# Fitting a minibinder to a response regulator receiver domain

How does a small protein cover a surface that is both oily and charged? Hydrocarbon side chains generally benefit from being buried, while carboxylates pay a price for leaving water. Our site has both, with leucines, valines and prolines lying next to aspartates and a glutamate. It belongs to a response regulator receiver domain-containing protein from Polyangia.

Here is the target sequence: MAHPGVVFLDDDKDLRDLFVDVVALLAERECLTVGSVDELVHNRKQVLGADLVILDINLGPGLPSGLDAYKWLREQNYRGQVVFLTGHAASHPLVAEARQFAGVRVYEKPLPVPTIARLLEREPD

And here is the starting design, a helical minibinder of 94 residues: LKPGMSKKELSIASDRLLELVIWALAPLHSDAGLIKFLEDFKEASEPAAARGNRVAAEVAEATDELLNILKNQGVPPGEALAQLLRRRRARRGD

The two are predicted to dock like this:
């Protein structure tokens, strides 16, 4: 039985390593972690095969953001679920922009465990 | 975390996971928020533990011990982790 993968984009290596372990423990699923939009794009095949992509909005000063990652996924006609994470205040311009995308949820860091578990469950209602 | 790990290996792996939780998440949570995260984390692992998943059982046990230190001693998360690790290393004979 092969579950589609999960992709986690965040520039914090400790959070990436933690999320891999959490996904494995809670859902017994594989997780690709990437630290930048460039790395996300480099892994296009695995990314487009995933059914969930989680994008941190802020990936460091002067670097492409999680919004740039989202726009790239739209260009690729990605059909899986996309969610944003943010450590920014709700009024931050990038967060405001992210909230305007239809069908994409924006969650504040830190992500609660029940929310992680719900996102990892694939079965639609 | 792998199938077939010995009890000692599971204990060490669970310690490393909790260390990572504290390092990655303590800066993002209040102490109460971190306690809530750990409570939810333990609860989320319990169904797998009940089915005989040894990794989930060991993680739940280690998490519960950490929660007891945090709740009963009122120490900062880093100190609670240090106490947990000392106790568990001693039990393993490290």
């Amino acid at each position: 039985m092969a579950h589609p993968g999960v992709v986690f984009l965040d520039d914090d290596k400790d959070l990436r390593d933690l999320f891999v372990d959490v996904v494995a423990l809670l859902a017994e699923r594989e997780c690709l972690t990437v630290g930048s939009v460039d790395e996300l794009v480099h892994n296009r095949k695995q990314v487009l095969g995933a059914d969930l992509v989680i994008l941190d909005i802020n990936l460091g000063p002067g670097l492409p953001s999680g919004l740039d990652a989202y726009k790239w996924l739209r260009e690729q006609n990605y059909r899986g679920q996309v969610v944003f994470l943010t450590g920014h205040a709700a009024s931050h311009p990038l967060v405001a922009e992210a909230r305007q995308f239809a069908g994409v949820r924006v969650y504040e860091k830190p992500l609660p465990v029940p929310t992680i578990a719900r996102l990892l469950e694939r079965e639609p209602d | 975390l792998k199938p077939g790990m010995s009890k000692k290996e599971l204990s060490i792996a669970s310690d490393r996971l909790l260390e990572l939780v504290i390092w990655a998440l303590a800066p993002l949570h209040s102490d109460a928020g971190l306690i809530k995260f750990l409570e939810d984390f333990k609860e989320a692992s319990e169904p797998a533990a009940a089915r005989g998943n040894r990794v989930a059982a060991e993680v739940a046990e280690a998490t519960d011990e950490l929660l007891n230190i945090l709740k009963n001693q009122g120490v900062p998360p880093g100190e609670a982790l240090a106490q947990l690790l000392r106790r568990r290393r001693a039990r393993r004979g490290d």

Every structure and binding outcome here is a computed prediction, and none is a laboratory measurement.

At the start, the binder's first helix lies against target D14, L15, D17, L18 and D21, and reaches the target's loop residue P110. Its second helix meets target L25, V113 and P114, and its third also touches target L25. Each trial mutates the best design so far, which we call the reference, and is compared with it.

## Trial 1: A44L

We begin in the binder's second helix, where A44 only grazes target L26 and V113. With leucine there, computed binding goes down, so we keep alanine. The variant has no reliable placement on the target, and we can only infer that the larger side chain lacks room.

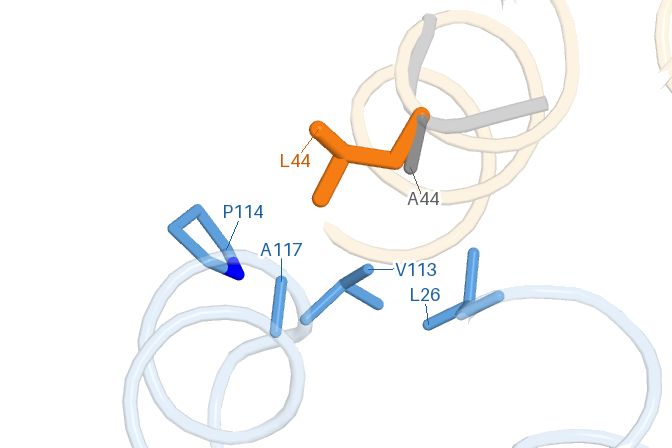
A44L is shown with the old side chain in gray, the new one in orange, and target L26, V113, P114 and A117 in blue. Dashes in these pictures mark polar contacts in a single prediction; the discussion ignores those that don't recur across predictions.

## Trial 2: L20K

Binder L20, in the first helix, rests against target D14, D17 and L18. When it becomes lysine, predicted affinity is far higher, and L20K enters the reference. The lysine forms a salt bridge with target D21. The likely explanation is that a positive charge suits this row of aspartates better than a purely hydrocarbon side chain does.

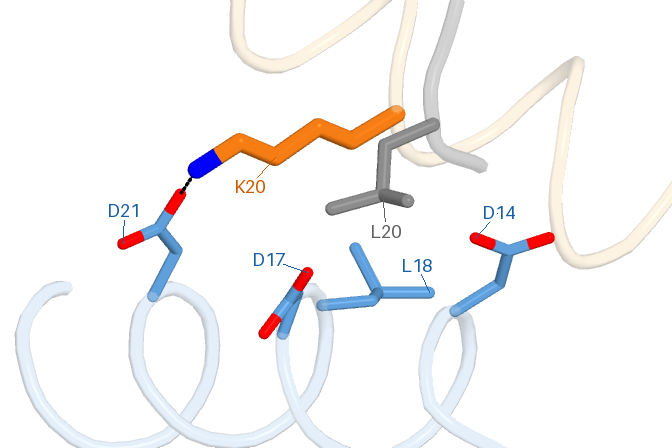
L20K is shown beside target D14, D17, L18 and D21.

## Trial 3: K20M

Now that same lysine, paired with target D21, becomes methionine. Computed binding drops sharply, and lysine stays. No dependable bound structure emerges, but the comparison is useful: methionine is long and flexible like lysine, and neutral like leucine. Together, the three residues suggest that charge is what matters here.

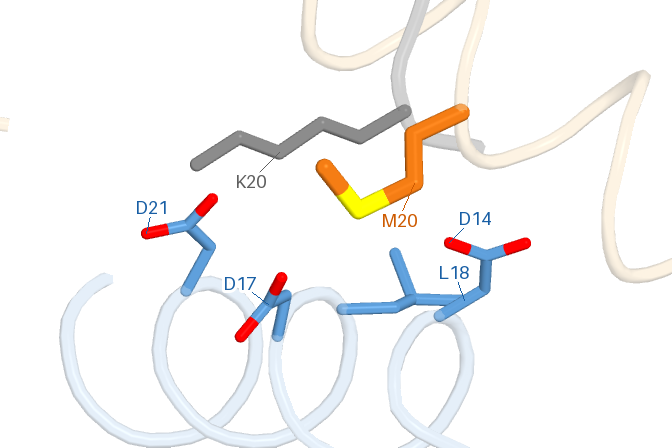
K20M is shown with target D14, D17, L18 and D21.

## Trial 4: S45W

In the binder's second helix, S45 makes only glancing contact with target L25 and L26. Replacing it with tryptophan is computed to be strongly unfavorable, so serine remains. The binder can no longer be placed with confidence, perhaps because the bulky ring is hard to fit against the target helix.

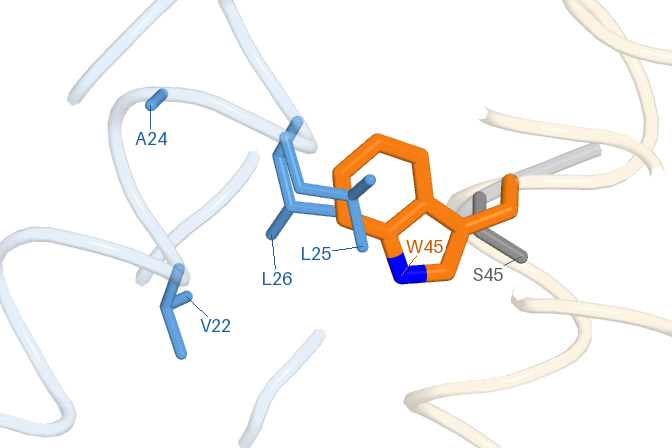
S45W is laid onto the earlier design's pose, near target V22, A24, L25 and L26.

## Trial 5: D40L and A56K

Two mutations arrive together. Binder D40, lying against target V113 and P114, becomes leucine, while third-helix A56, against target L25, becomes lysine. Predicted affinity is lower, and neither is kept.

L40 retains only target P114, and K56 still meets target L25. Binder H29 gains contact with target K109, and binder F37 with target P110 and L111, so added contacts need not mean improvement. A charge beside a leucine may be costly, but we cannot separate the two mutations.

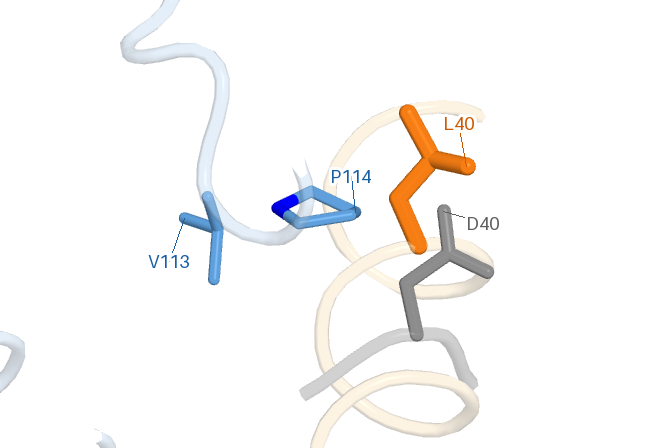
D40L is shown with target V113 and P114.

## Trial 6: A24E

Back in the first helix, binder A24 sits against target D14 and L18. We put glutamate there, and computed binding goes down, leaving the reference as it is. E24 keeps both contacts but brings its negative charge close to target D12 and D14, so repulsion is a plausible cause. Elsewhere, binder L28 loses target L15, while binder S45 settles against target L25.

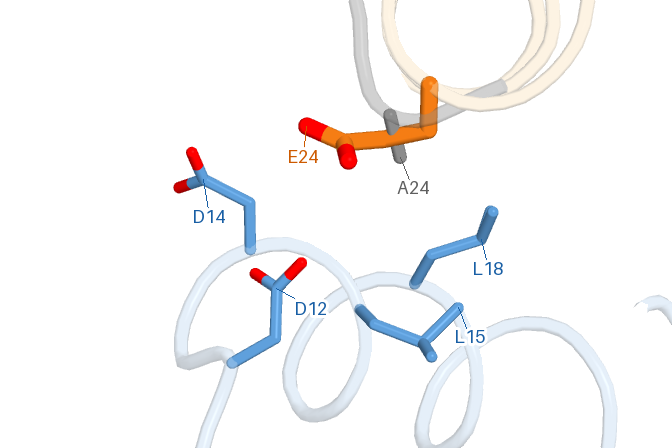
A24E appears among target D12, D14, L15 and L18.

## Trial 7: R86A

Binder R86, in the fourth helix, has no lasting contact with the target. Changing it to alanine leaves predicted affinity about the same, and the reference keeps arginine. Alanine makes no lasting contact either, as we might expect away from the interface.

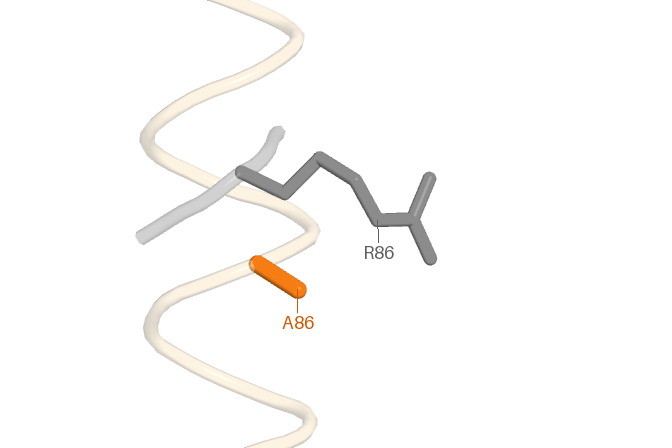
R86A is shown with no target residue near enough to draw.

## Trial 8: F37W

Next, F37 in the binder's second helix, which leans on target V113, becomes tryptophan. Computed binding goes up by a large margin, and F37W joins L20K in the reference.

W37 keeps the V113 contact and adds a hydrogen bond to the backbone of target L111. Tryptophan has a ring NH that phenylalanine lacks, and loops such as the one carrying L111 often leave backbone carbonyls available. That pairing probably contributes to the gain.

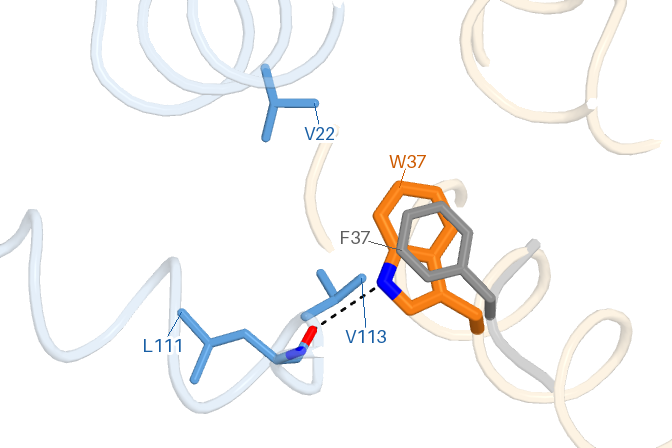
F37W is shown with target V22, L111 and V113.

## Trial 9: F41G

One helical turn along, binder F41 presses against target L25. Its mutation to glycine is computed to be unfavorable, so phenylalanine stays. G41 only brushes target L26 and V113. Removing the ring probably leaves hydrophobic surface uncovered, and glycine may also loosen the helix.

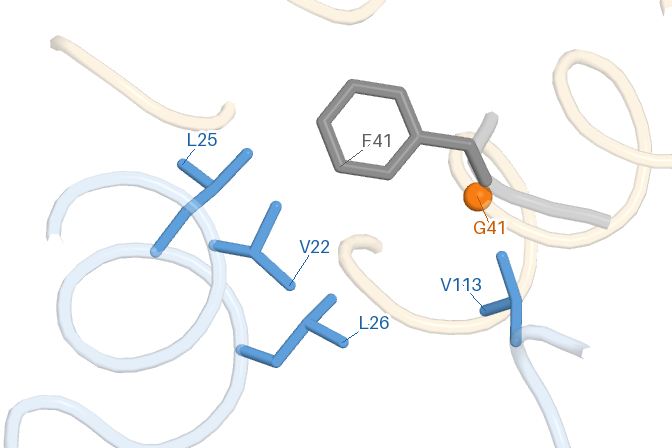
F41G is shown facing target V22, L25, L26 and V113.

## Trial 10: A44V and S45W

Binder A44, now resting on target L26, becomes valine, and S45, at the fringe of target L25 and L26, becomes tryptophan. Predicted affinity is lower, and we carry neither forward.

V44 meets target V113, and W45 covers both target leucines. Other contacts appear, including binder F41 with target V113, but binder L17 loses target D21, binder L28 loses target P110, and binder N53 loses its hydrogen bond to target E28. The added bulk may shift the whole binder, which would fit the earlier trials at both positions.

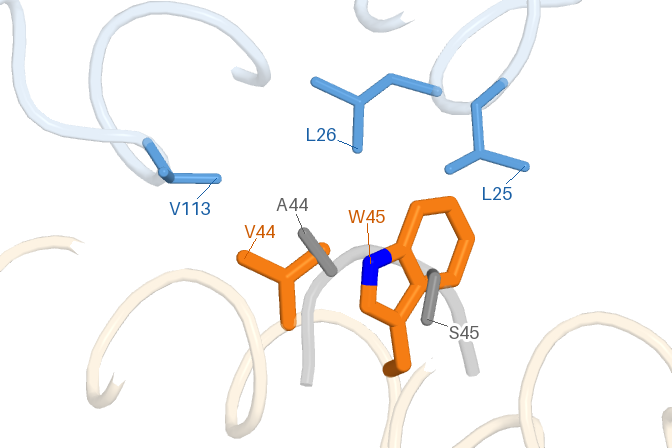
A44V and S45W are shown with target L25, L26 and V113.

## Trial 11: F41K

We return to binder F41, against target L25, and substitute lysine. Computed binding falls steeply, and the reference is unchanged. There is no trustworthy bound arrangement to inspect. Presumably a charged group is poorly tolerated in this hydrophobic patch, on top of the loss of the ring.

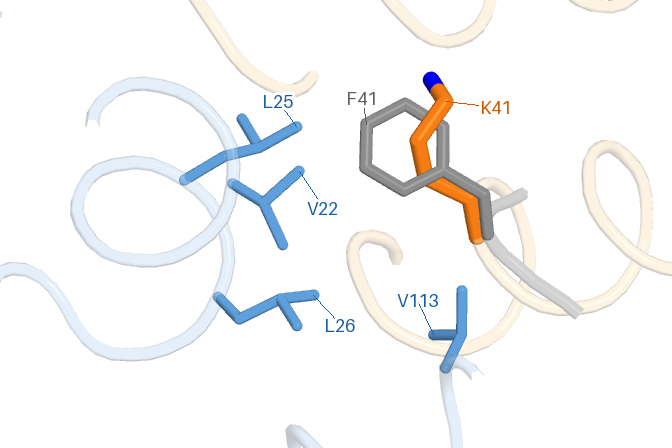
F41K is shown near target V22, L25, L26 and V113.

## Trial 12: L17R

Binder L17, in the first helix, lies against target D21. With arginine in its place, predicted affinity is far lower, so we keep leucine.

Yet R17 does touch target D21 and forms a salt bridge with it. Meanwhile, binder K20 and A24 lose target L18, and binder A44 loses target L26, although binder S45 gains target L25. Perhaps arginine disturbs the surrounding packing to reach an aspartate that already has a partner in K20.

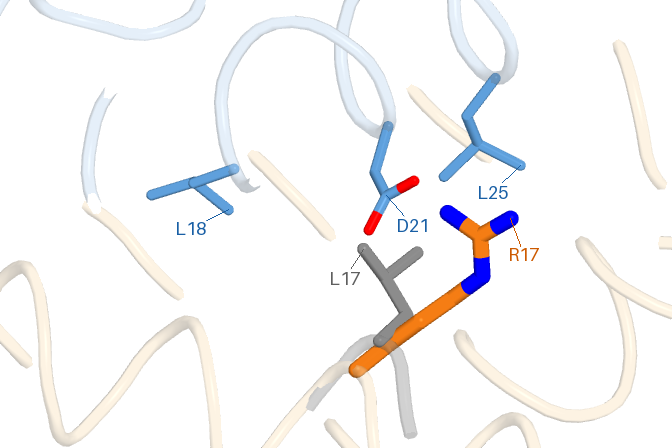
L17R is shown with target L18, D21 and L25.

## Trial 13: H29M and V55L

The binder's loop residue H29, touching target P110, becomes methionine, and third-helix V55, touching target L25, becomes leucine. The pair is computed to be favorable, and both enter the reference.

Each new residue keeps its predecessor's partner, and the binder's own L25 gains contact with target P110. Longer nonpolar side chains may fit these hydrophobic spots more closely, though we cannot assign the gain to either mutation alone.

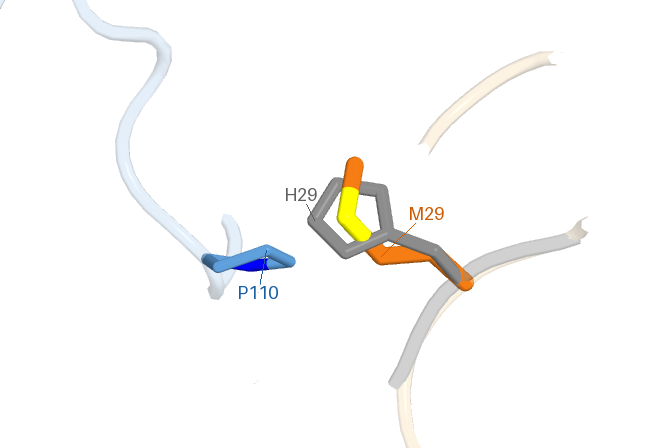
H29M is shown beside target P110.

## Trial 14: W23H

W23, in the binder's first helix, just skims target D14. When it becomes histidine, computed binding is essentially unchanged, and tryptophan stays. H23 makes the same marginal contact, suggesting that the large ring contributes little to the interface.

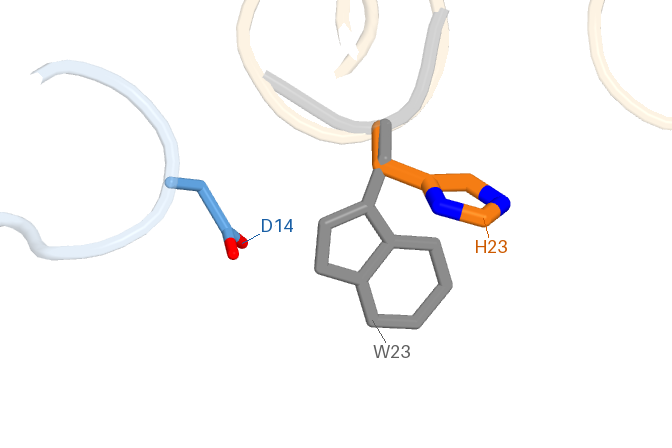
W23H is shown near target D14.

## Trial 15: S14T

Earlier in that helix, binder S14 has no consistent target partner. Threonine gives about the same predicted affinity and is not adopted. It finds no partner either. Binder F41 loses a contact with target V22, apparently at little cost.

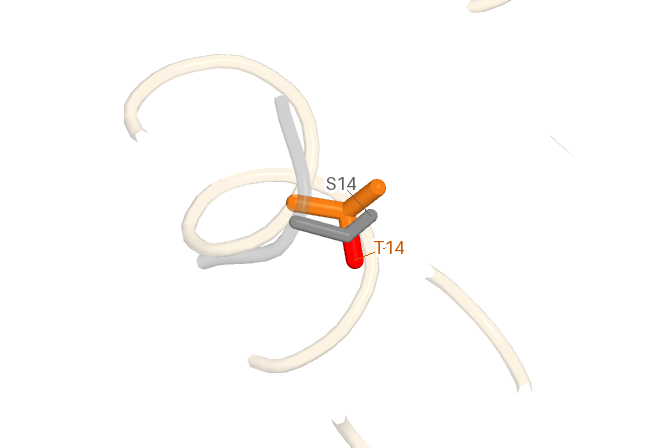
S14T is shown with no target residue within drawing range.

## Trial 16: W23K and A26P

Binder W23, at the edge of target D14, now becomes lysine, while A26, without a steady target contact, becomes proline. Computed binding holds roughly level, and the reference stands.

K23 forms a salt bridge with target D14, P26 stays off the interface, and binder L25 loses target P110. Proline could be straining the helix and cancelling a gain, or the peripheral salt bridge could be worth little. This trial cannot tell us which.

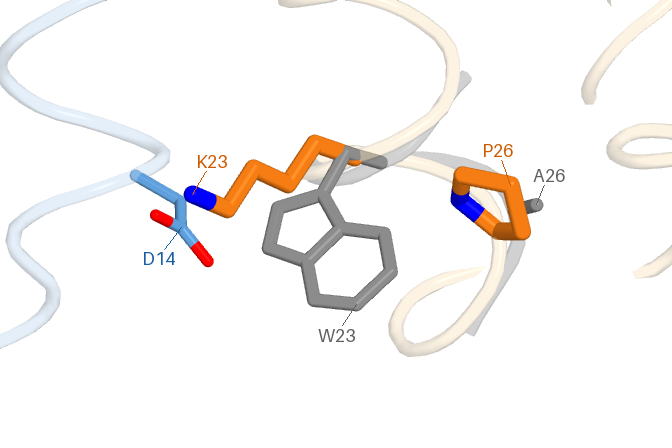
W23K and A26P are shown with target D14.

## Trial 17: F41Y and R51T

Binder F41, now nestled against target V22, L25 and L26, becomes tyrosine. Further along the second helix, R51, salt-bridged to target E28, becomes threonine. Predicted affinity is lower, so both are set aside.

Y41 retains only target L25, and T51 has no steady partner. The cost could come from placing a hydroxyl in a hydrophobic patch, from losing the salt bridge, or from both.

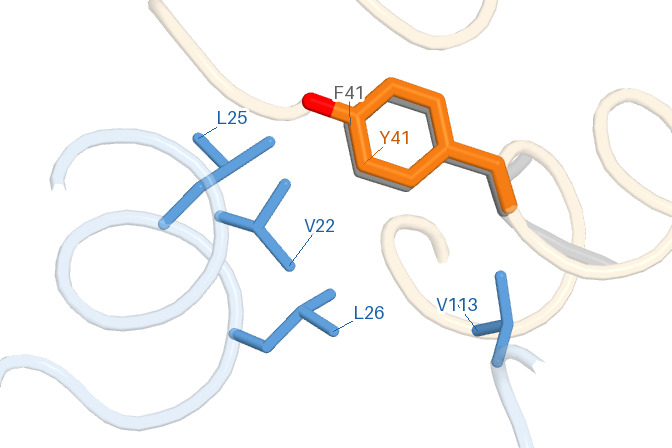
F41Y is shown with target V22, L25, L26 and V113.

## Trial 18: L17I

Binder L17, still against target D21, becomes its isomer isoleucine. Computed binding hardly moves, and leucine remains. I17 touches target D21 and L25, while binder F41 loses target V22 and binder A56 loses target L25. Set beside the arginine result, this suggests that a medium-sized nonpolar residue suits the position, with some freedom in shape.

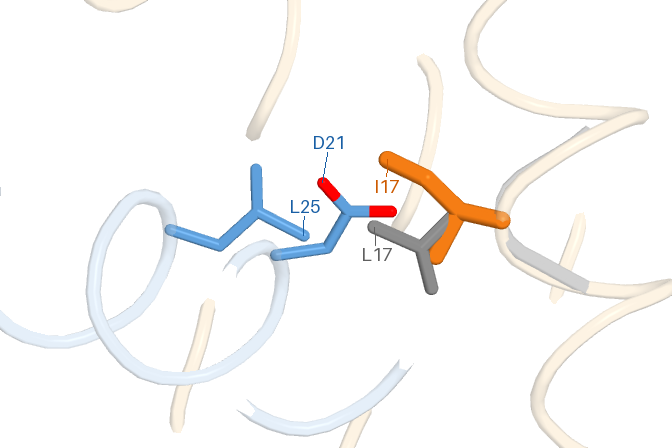
L17I is shown beside target D21 and L25.

## What this target wants from a binder

The best design in the series carries L20K, H29M, F37W and V55L. Its predicted affinity is far higher than that of the start, and its interface is modelled with confidence.

Here is its sequence: LKPGMSKKELSIASDRLLEKVIWALAPLMSDAGLIKWLEDFKEASEPAAARGNRLAAEVAEATDELLNILKNQGVPPGEALAQLLRRRRARRGD

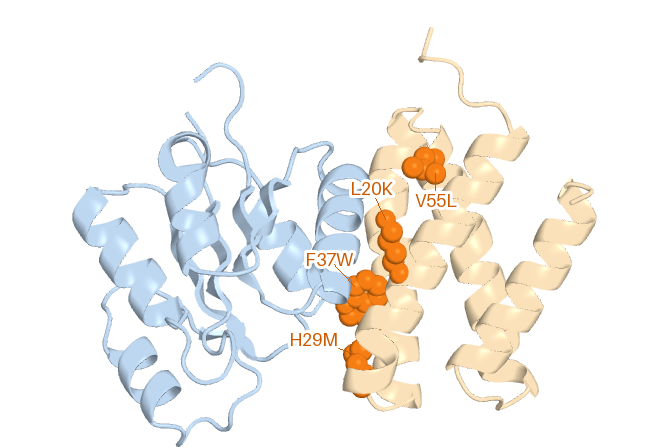
The whole final complex is shown with the target in pale blue, the binder in pale orange, and side chains that differ from the start as orange spheres.

Along the target's acidic helix, the predictions favor lysine at binder position 20, paired with target D21. Around it they favor nonpolar packing: leucine or isoleucine at 17 and a small alanine at 24, with binder V21, L25 and L28 helping to cover target L15, L18 and P110.

At the target's loop, they favor tryptophan at 37, which can hydrogen-bond to the backbone of target L111 while resting on target V113. Over target V22, L25 and L26, they favor phenylalanine at 41, with small residues at 44 and 45. Methionine at 29 and leucine at 55 are favored as a pair, against target P110 and L25 respectively. Binder R51 and N53 supply polar partners for target E28, though neither is tested alone.

The predictions argue against a neutral residue at 20, an acid at 24, arginine at 17, glycine or lysine at 41, and extra bulk at 44 and 45. Overall, they favor adding a salt bridge or hydrogen bond where it leaves the surrounding hydrophobic packing intact.